The target is the translation elongation factor EFTu-like domain-containing protein of Rubroshorea leprosula.

Target sequence: MPLVEWPCLFEVLDAVEIAPRDLKGPSRMPIIDKFKDMGTVVMGKVESGTMCEGDSLLVMPNKAQVKVLAIYCDEDKAIRAGPGENLQVKLSGIEEEDVLSGFVLCSVGKCFKL

Starting nanobody, numbered sequentially along the chain: QVQLQESGGGLVQPGGSLRLSCAASGRVGDRHDISWFRQAPGKEREFVATAVEDSYLMFYADSVQGRFTVSRDNAKNTVYLQMNSLKPEDTAVYYCAIGHKSKKGAPPHYWGQGTQVTVSS

All structures here, and all judgments of whether binding rises, falls or holds, are computed rather than measured.

## Mutant 1

The binder's D33 forms a salt bridge with target K63, T50 grazes target P61, and F59 rests against target M60, P61, V104, C111 and F112. True or false: together, D33→S, T50→Y and F59→S change binding very little?

False; predicted binding deteriorates sharply, and no reliable complex emerges. Serines can replace neither the charge nor the large ring, but the substitutions cannot be blamed separately. The starting nanobody remains the parent sequence, the best so far, against which each mutant is compared.

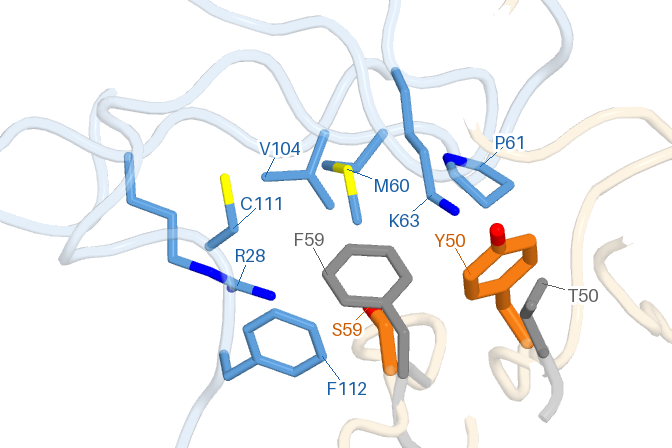
F59→S and T50→Y laid onto the parent's pose near target M60, P61 and F112, with old side chains gray, new ones orange and target residues blue. The close-ups each come from a single predicted structure, whose polar contacts are dashed; the text goes by what most predictions agree on, which may be fewer bonds.

## Mutant 2

The binder's D33 and K104 both lie near target K63, and G105 shares a backbone hydrogen bond with target N62. Does the mutant with D33→K, K104→W and G105→H have improved binding?

No, predicted binding declines steeply, leaving the placement uncertain. Turning an attraction to target K63 into a repulsion may contribute, as may the added bulk. The parent sequence stays.

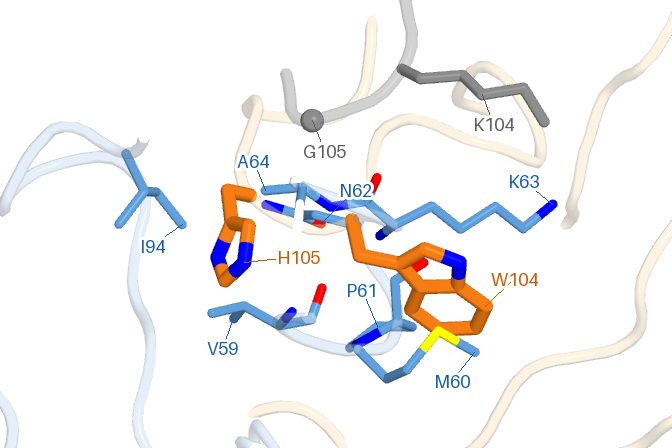
G105→H and K104→W laid onto the parent's pose beside target N62, K63 and A64.

## Mutant 3

The binder's T50, L57 and P108 only brush target P61, F112 and N62, respectively. Is the combination of T50→Y, L57→V and P108→I deleterious?

Yes, it is predicted to be severely so, with no dependable docking, and is dropped. Such faint contacts explain little, though T50→Y also appears in mutant 1 and may crowd the interface.

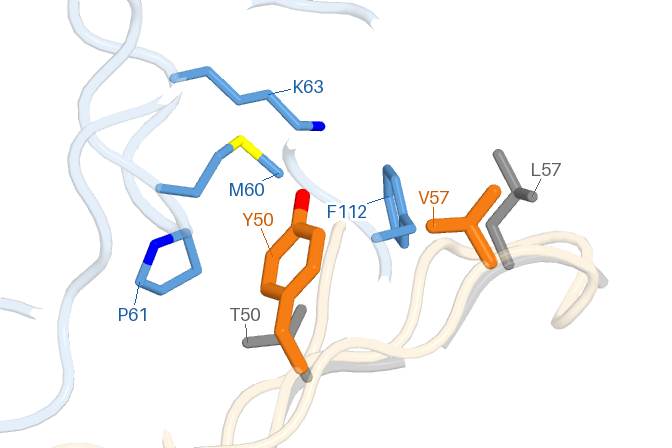
T50→Y and L57→V laid onto the parent's pose near target P61 and F112.

## Mutant 4

The binder's F59, in CDR2, covers the largely nonpolar patch of target M60, P61, V104, C111 and F112. Could F59→L weaken the interaction?

Yes, it likely weakens it greatly, and the modelled complex becomes unreliable. Leucine is hydrophobic too, so the patch seems to need the size and flat shape of phenylalanine. F59 stays.

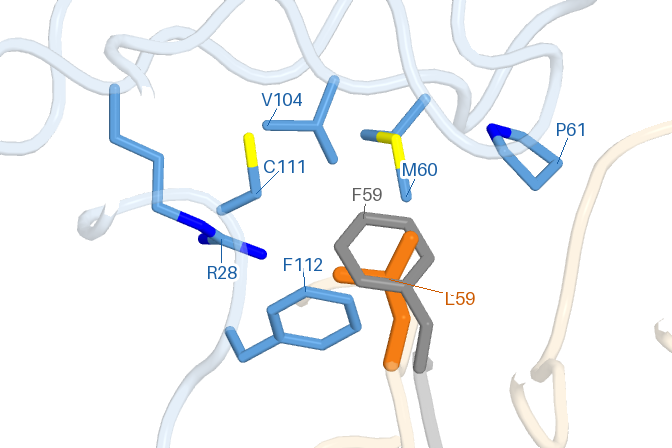
F59→L among target M60, P61, V104, C111 and F112.

## Mutant 5

The binder's E53 has no consistent partner, P107 leans on target D98, and P108 grazes target N62. True or false: E53→H, P107→L and P108→L leave binding nearly unchanged?

False; predicted binding is far poorer, with no settled arrangement. Removing both prolines may loosen CDR3, though nothing isolates that effect. None of the substitutions is kept.

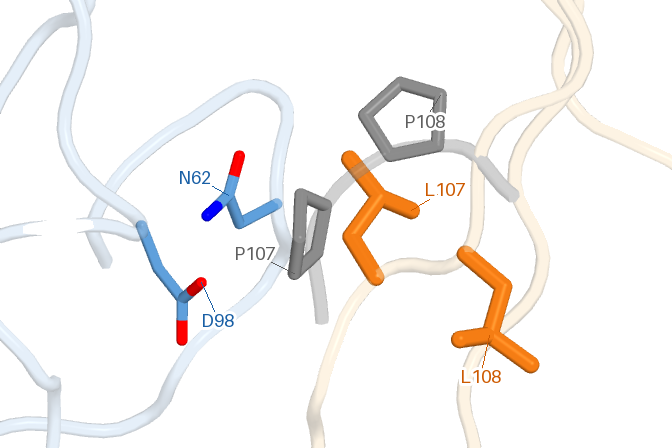
P107→L and P108→L beside target N62 and D98.

## Mutant 6

The binder's A106, in CDR3, makes only glancing contact with target N62. Compared with the parent sequence, does A106→Y improve binding?

Yes, predicted binding improves. The tyrosine lies against target P61, N62 and F103, and binder T50 settles onto P61. The extra buried surface apparently outweighs losing V52's contact with target F112 and G105's backbone bond to target N62. This mutant becomes the parent sequence.

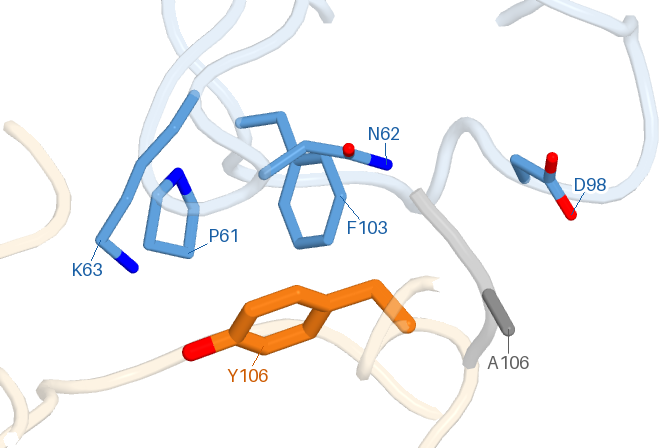
A106→Y near target P61, N62 and F103, with the old binder laid onto the new pose.

## Mutant 7

The binder's T50 meets target P61, Y106 meets target P61, N62 and F103, and P108 skims target L100. Are T50→M, Y106→H and P108→F jointly deleterious?

Yes, the prediction is worse. The binder shifts: M50 and F108 contact target P61, H106 bonds to the backbone of target N62 and touches K63, and binder E53 pairs with K63. These contacts apparently fail to make up for the tyrosine's fit, although the cause is not isolated. The parent sequence stands.

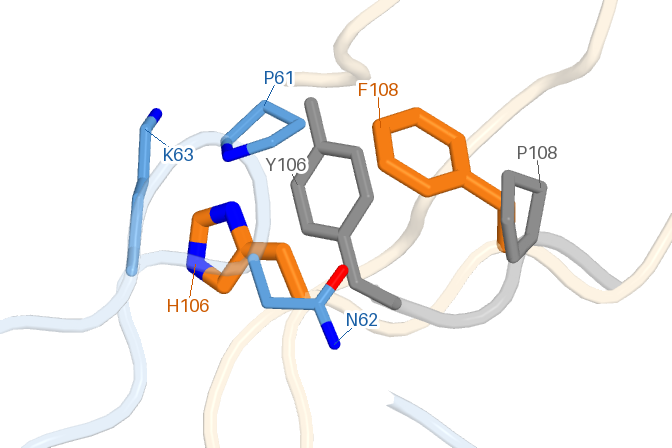
Y106→H and P108→F near target P61, N62 and K63, with the old binder laid onto the new pose.

## Mutant 8

The binder's T50 and Y106 both touch target P61, while L57 rests on target F112. Could T50→R, L57→S and Y106→R weaken the interaction?

Yes, a large loss is predicted, and no convincing complex forms. Putting charged or polar groups at all these mostly nonpolar contacts may be too costly. The mutant is discarded.

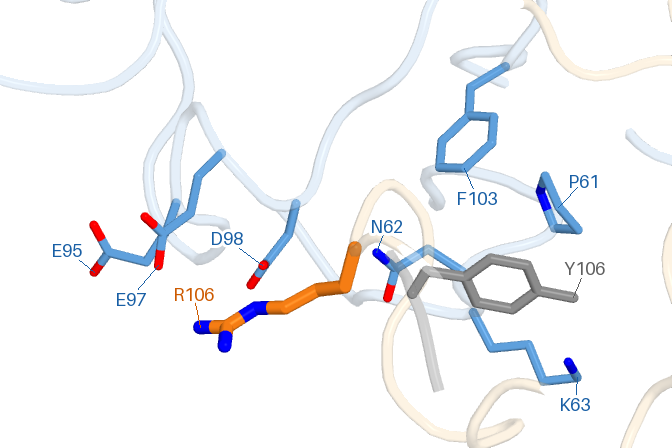
Y106→R laid onto the parent's pose near target P61, N62, D98 and F103.

## Mutant 9

The binder's V52 just reaches target K63, Y106 lies against target P61, N62 and F103, and P107 touches target D98. True or false: V52→Y, Y106→L and P107→A change binding very little?

False; predicted binding improves. Y52 spreads across target M60, P61, K63 and F112 and hydrogen-bonds to P61's backbone. L106 makes only light contacts, but the backbones of A107 and G105 bond to target D98 and N62, respectively. Together these gains seem to outweigh losing the binder's D33 salt bridge and T50 contact. All three substitutions enter the parent sequence.

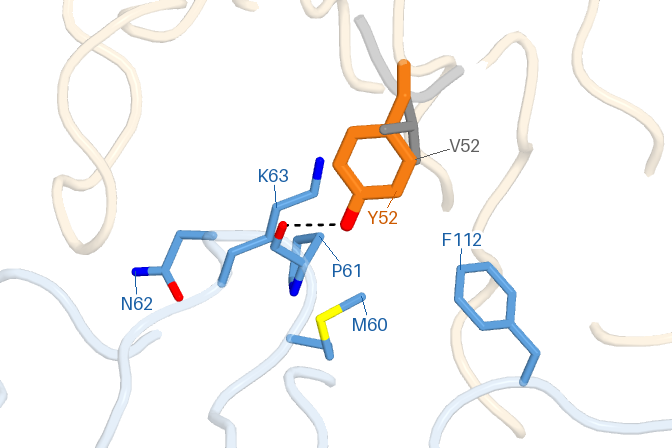
V52→Y beside target M60, P61, K63 and F112.

## Mutant 10

The binder's Y52 and F59 share target M60, P61 and F112, while L106 brushes target N62 and D98. Do Y52→R, F59→W and L106→I give improved binding?

No, computed binding falls heavily, and the docking is unresolved. Arginine may suit the neighborhood of target K63 poorly, and tryptophan may overfill phenylalanine's place. The parent sequence is retained.

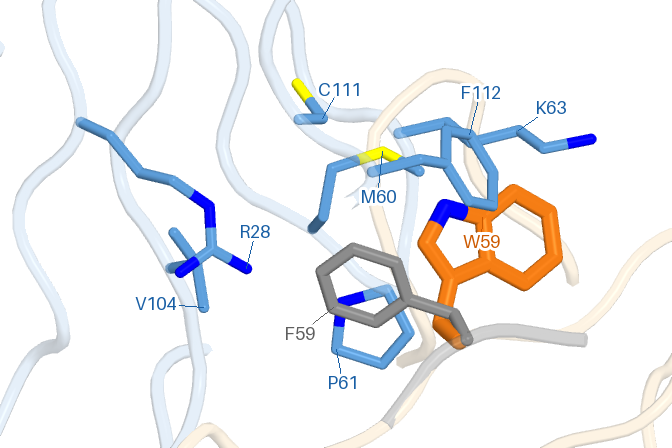
F59→W laid onto the parent's pose near target M60, P61, V104 and F112.

## Mutant 11

The binder's M58, in CDR2, has only marginal contact with target F112. Is M58→V deleterious?

No, it is predicted to be neutral. Valine is just as distant, and binder T50 regains its contact with target P61. This side chain probably contributes little, and the substitution is not adopted.

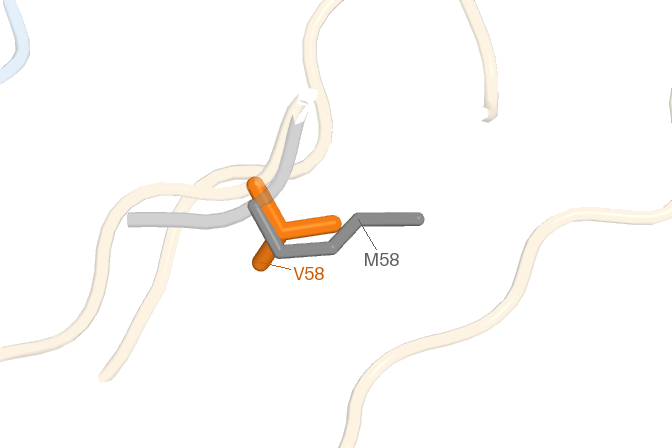
M58→V, with no target residue close enough to be drawn.

## Mutant 12

The binder's Y52 covers target M60, P61, K63 and F112 and bonds to P61's backbone. Could Y52→D weaken the interaction?

Yes, it likely weakens it a great deal. Binder D52 and D33 both form salt bridges with target K63, and T50 touches target P61, but the ring's contacts are gone. Exposed charge pairs seem a poor replacement for buried aromatic surface. Y52 stays.

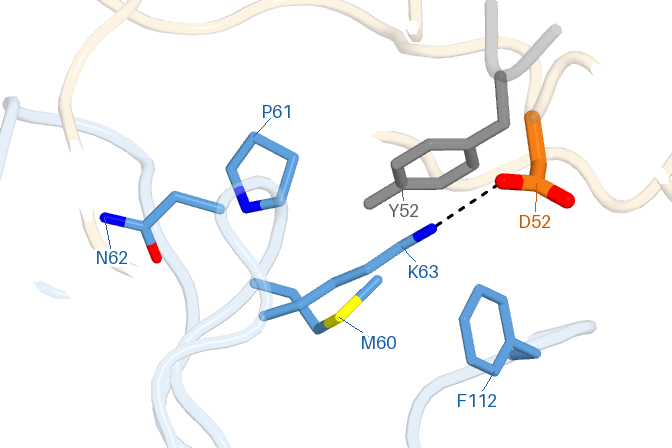
Y52→D near target M60, P61, K63 and F112.

## Mutant 13

The binder's V28 has no lasting target contact, K104 lies along target K63, and L106 grazes target N62 and D98. True or false: V28→I, K104→Y and L106→R barely alter binding?

True, according to the prediction. I28 remains unengaged, Y104 still touches target K63, R106 rests against target D98, and binder D62 gains contact with target K113. These positions seem permissive here, so arginine at 106 need not be what harms mutant 8. The parent sequence is unchanged.

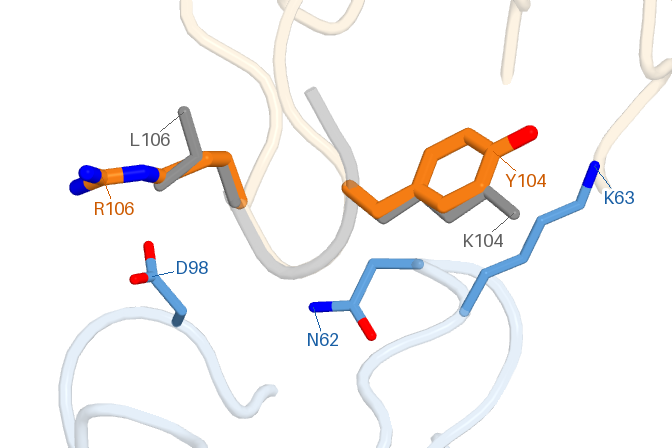
K104→Y and L106→R beside target N62, K63 and D98.

## Mutant 14

The binder's T50 skims target P61, while Y52 and F59 cover target M60, P61 and F112. Does the version with T50→W, Y52→Q and F59→Y bind better?

No, predicted binding drops drastically, without a trustworthy complex. Losing the ring at 52, adding bulk at 50 or bringing a hydroxyl into the nonpolar patch could each be responsible. None is carried forward.

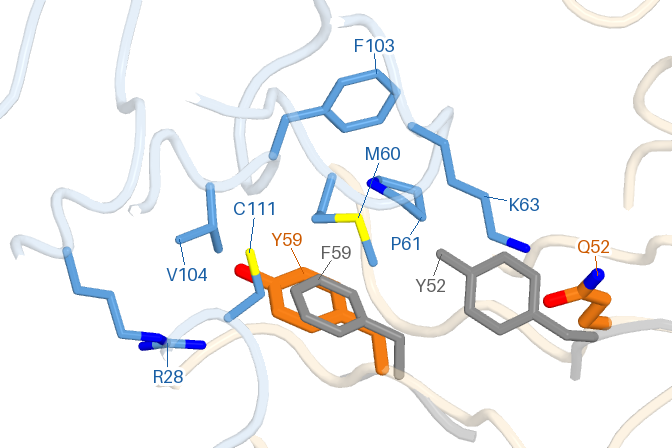
F59→Y and Y52→Q laid onto the parent's pose near target M60, P61 and K63.

## Mutant 15

The binder's Y52 covers target M60, P61, K63 and F112, K104 touches target K63, and G105 bonds through its backbone to target N62. Is the combination of Y52→W, K104→T and G105→Y deleterious?

No; it is predicted to be advantageous. W52 preserves the tyrosine's contacts, and T104 largely withdraws from target K63, which now pairs with binder D54. Y105 reaches target N62, A64, I94 and D98, hydrogen-bonding to D98 and the backbone of target E95. Binder L106 takes over the backbone bonding to N62 and T50 touches target P61 again, while A107 loses its bond to D98.

Y105's new surface is a plausible source of the gain, though its share is not isolated. This mutant becomes the parent sequence.

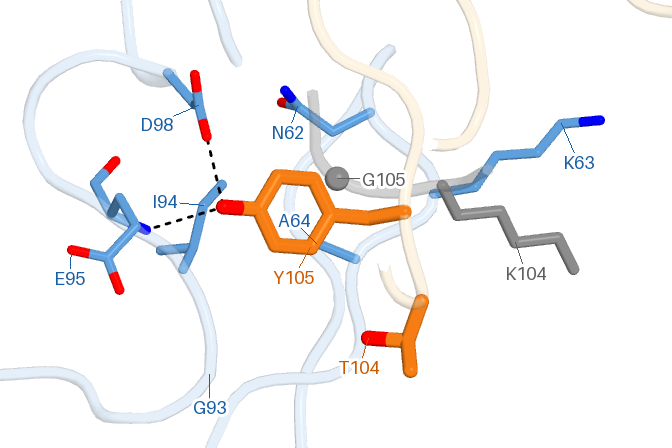
G105→Y and K104→T among target N62, K63, A64, I94, E95 and D98.

## Mutant 16

The binder's D54 pairs with target K63, T104 grazes that lysine, and F59 covers the patch around target M60 and V104. Could D54→Y, F59→L and T104→N weaken the interaction?

Yes, very much so in the prediction, which finds no secure placement. F59→L alone is damaging in mutant 4 and may suffice here, with the lost salt bridge possibly adding to the cost. The parent sequence stays.

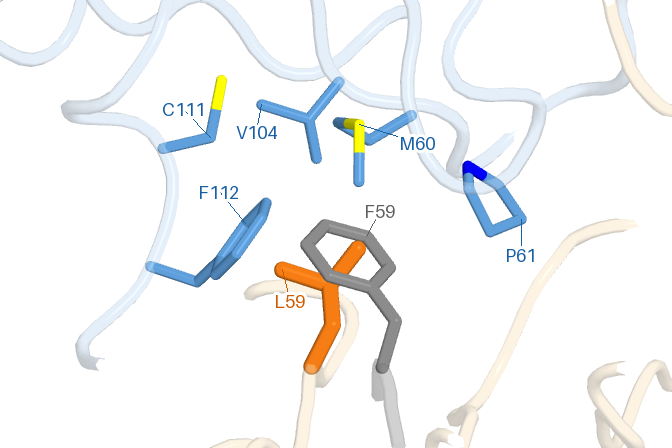
F59→L against target M60, P61, V104, C111 and F112.

## Mutant 17

The binder's W52 covers target M60, P61, K63 and F112, Y105 spans target N62, A64, I94 and D98, and L106 bonds to target N62. True or false: W52→D, Y105→R and L106→T have little effect on binding?

False; predicted binding deteriorates greatly, and the complex is ill defined. Both broad aromatic contacts are removed, and mutant 12 suggests that aspartate at 52 could be enough. The mutant is set aside.

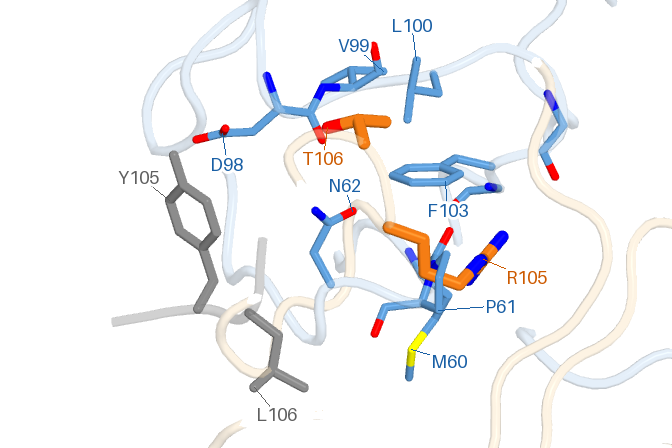
Y105→R and L106→T laid onto the parent's pose near target P61, N62, D98 and F103.

## Mutant 18

The binder's F59 sits on the patch around target M60, T104 brushes target K63, and Y105 bonds to target E95 and D98. Do F59→L, T104→Y and Y105→K improve binding?

No, predicted binding declines markedly, with no credible docking. Because F59→L is present, this says little about whether lysine could exploit the acidic residues near position 105. The parent sequence is kept.

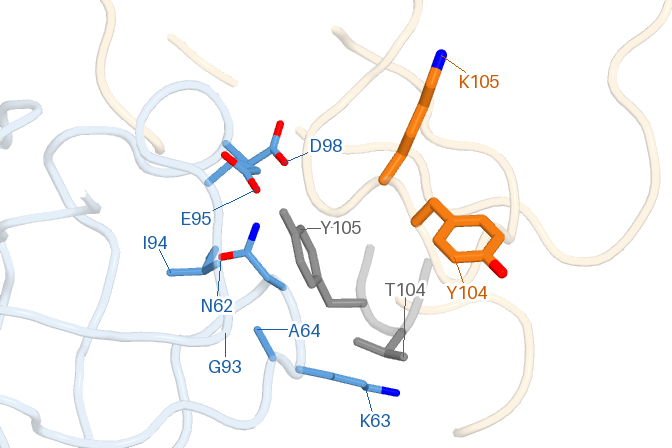
Y105→K and T104→Y laid onto the parent's pose near target K63, I94, E95 and D98.

## What the predictions favor

The best design is mutant 15, which differs from the start by V52→W, K104→T, G105→Y, A106→L and P107→A. Its modelled interface is confident, and its predicted binding is far better than the starting nanobody's.

Final sequence: QVQLQESGGGLVQPGGSLRLSCAASGRVGDRHDISWFRQAPGKEREFVATAWEDSYLMFYADSVQGRFTVSRDNAKNTVYLQMNSLKPEDTAVYYCAIGHKSKTYLAPHYWGQGTQVTVSS

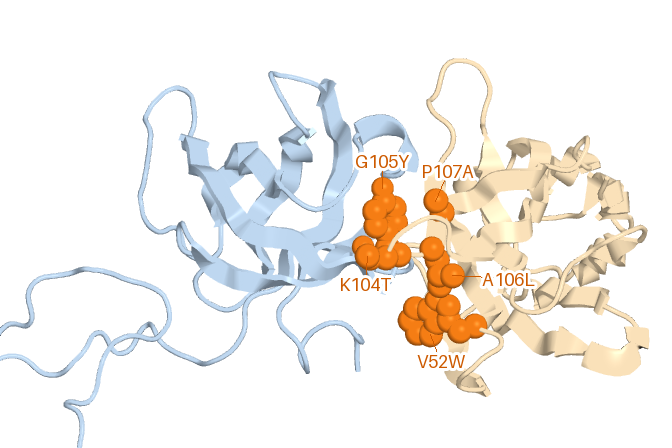
The final complex, with the target pale blue, the binder pale orange and side chains that differ from the start as orange spheres.

The predictions favor aromatic cover of the target's M60, P61 and F112 surface: phenylalanine at binder position 59, and tyrosine or tryptophan at 52. In CDR3, they favor a design with tyrosine at 105 reaching toward target I94, E95 and D98, and a backbone that hydrogen-bonds to target N62. Binder positions 58, 104 and 106 appear more accommodating.

The binder's framework supplies further contacts, untested by substitution: F37 and F47 meet target F103, F47 bonds to the backbone of target S101, and D62 pairs with target R28 and K113. Binder D54 and K103 add salt bridges to target K63 and E95, respectively.

The predictions argue against replacing F59 or trading the ring at 52 for a salt bridge. Larger residues at 50 also warrant caution, since every mutant carrying one is predicted to bind worse, although always alongside other substitutions.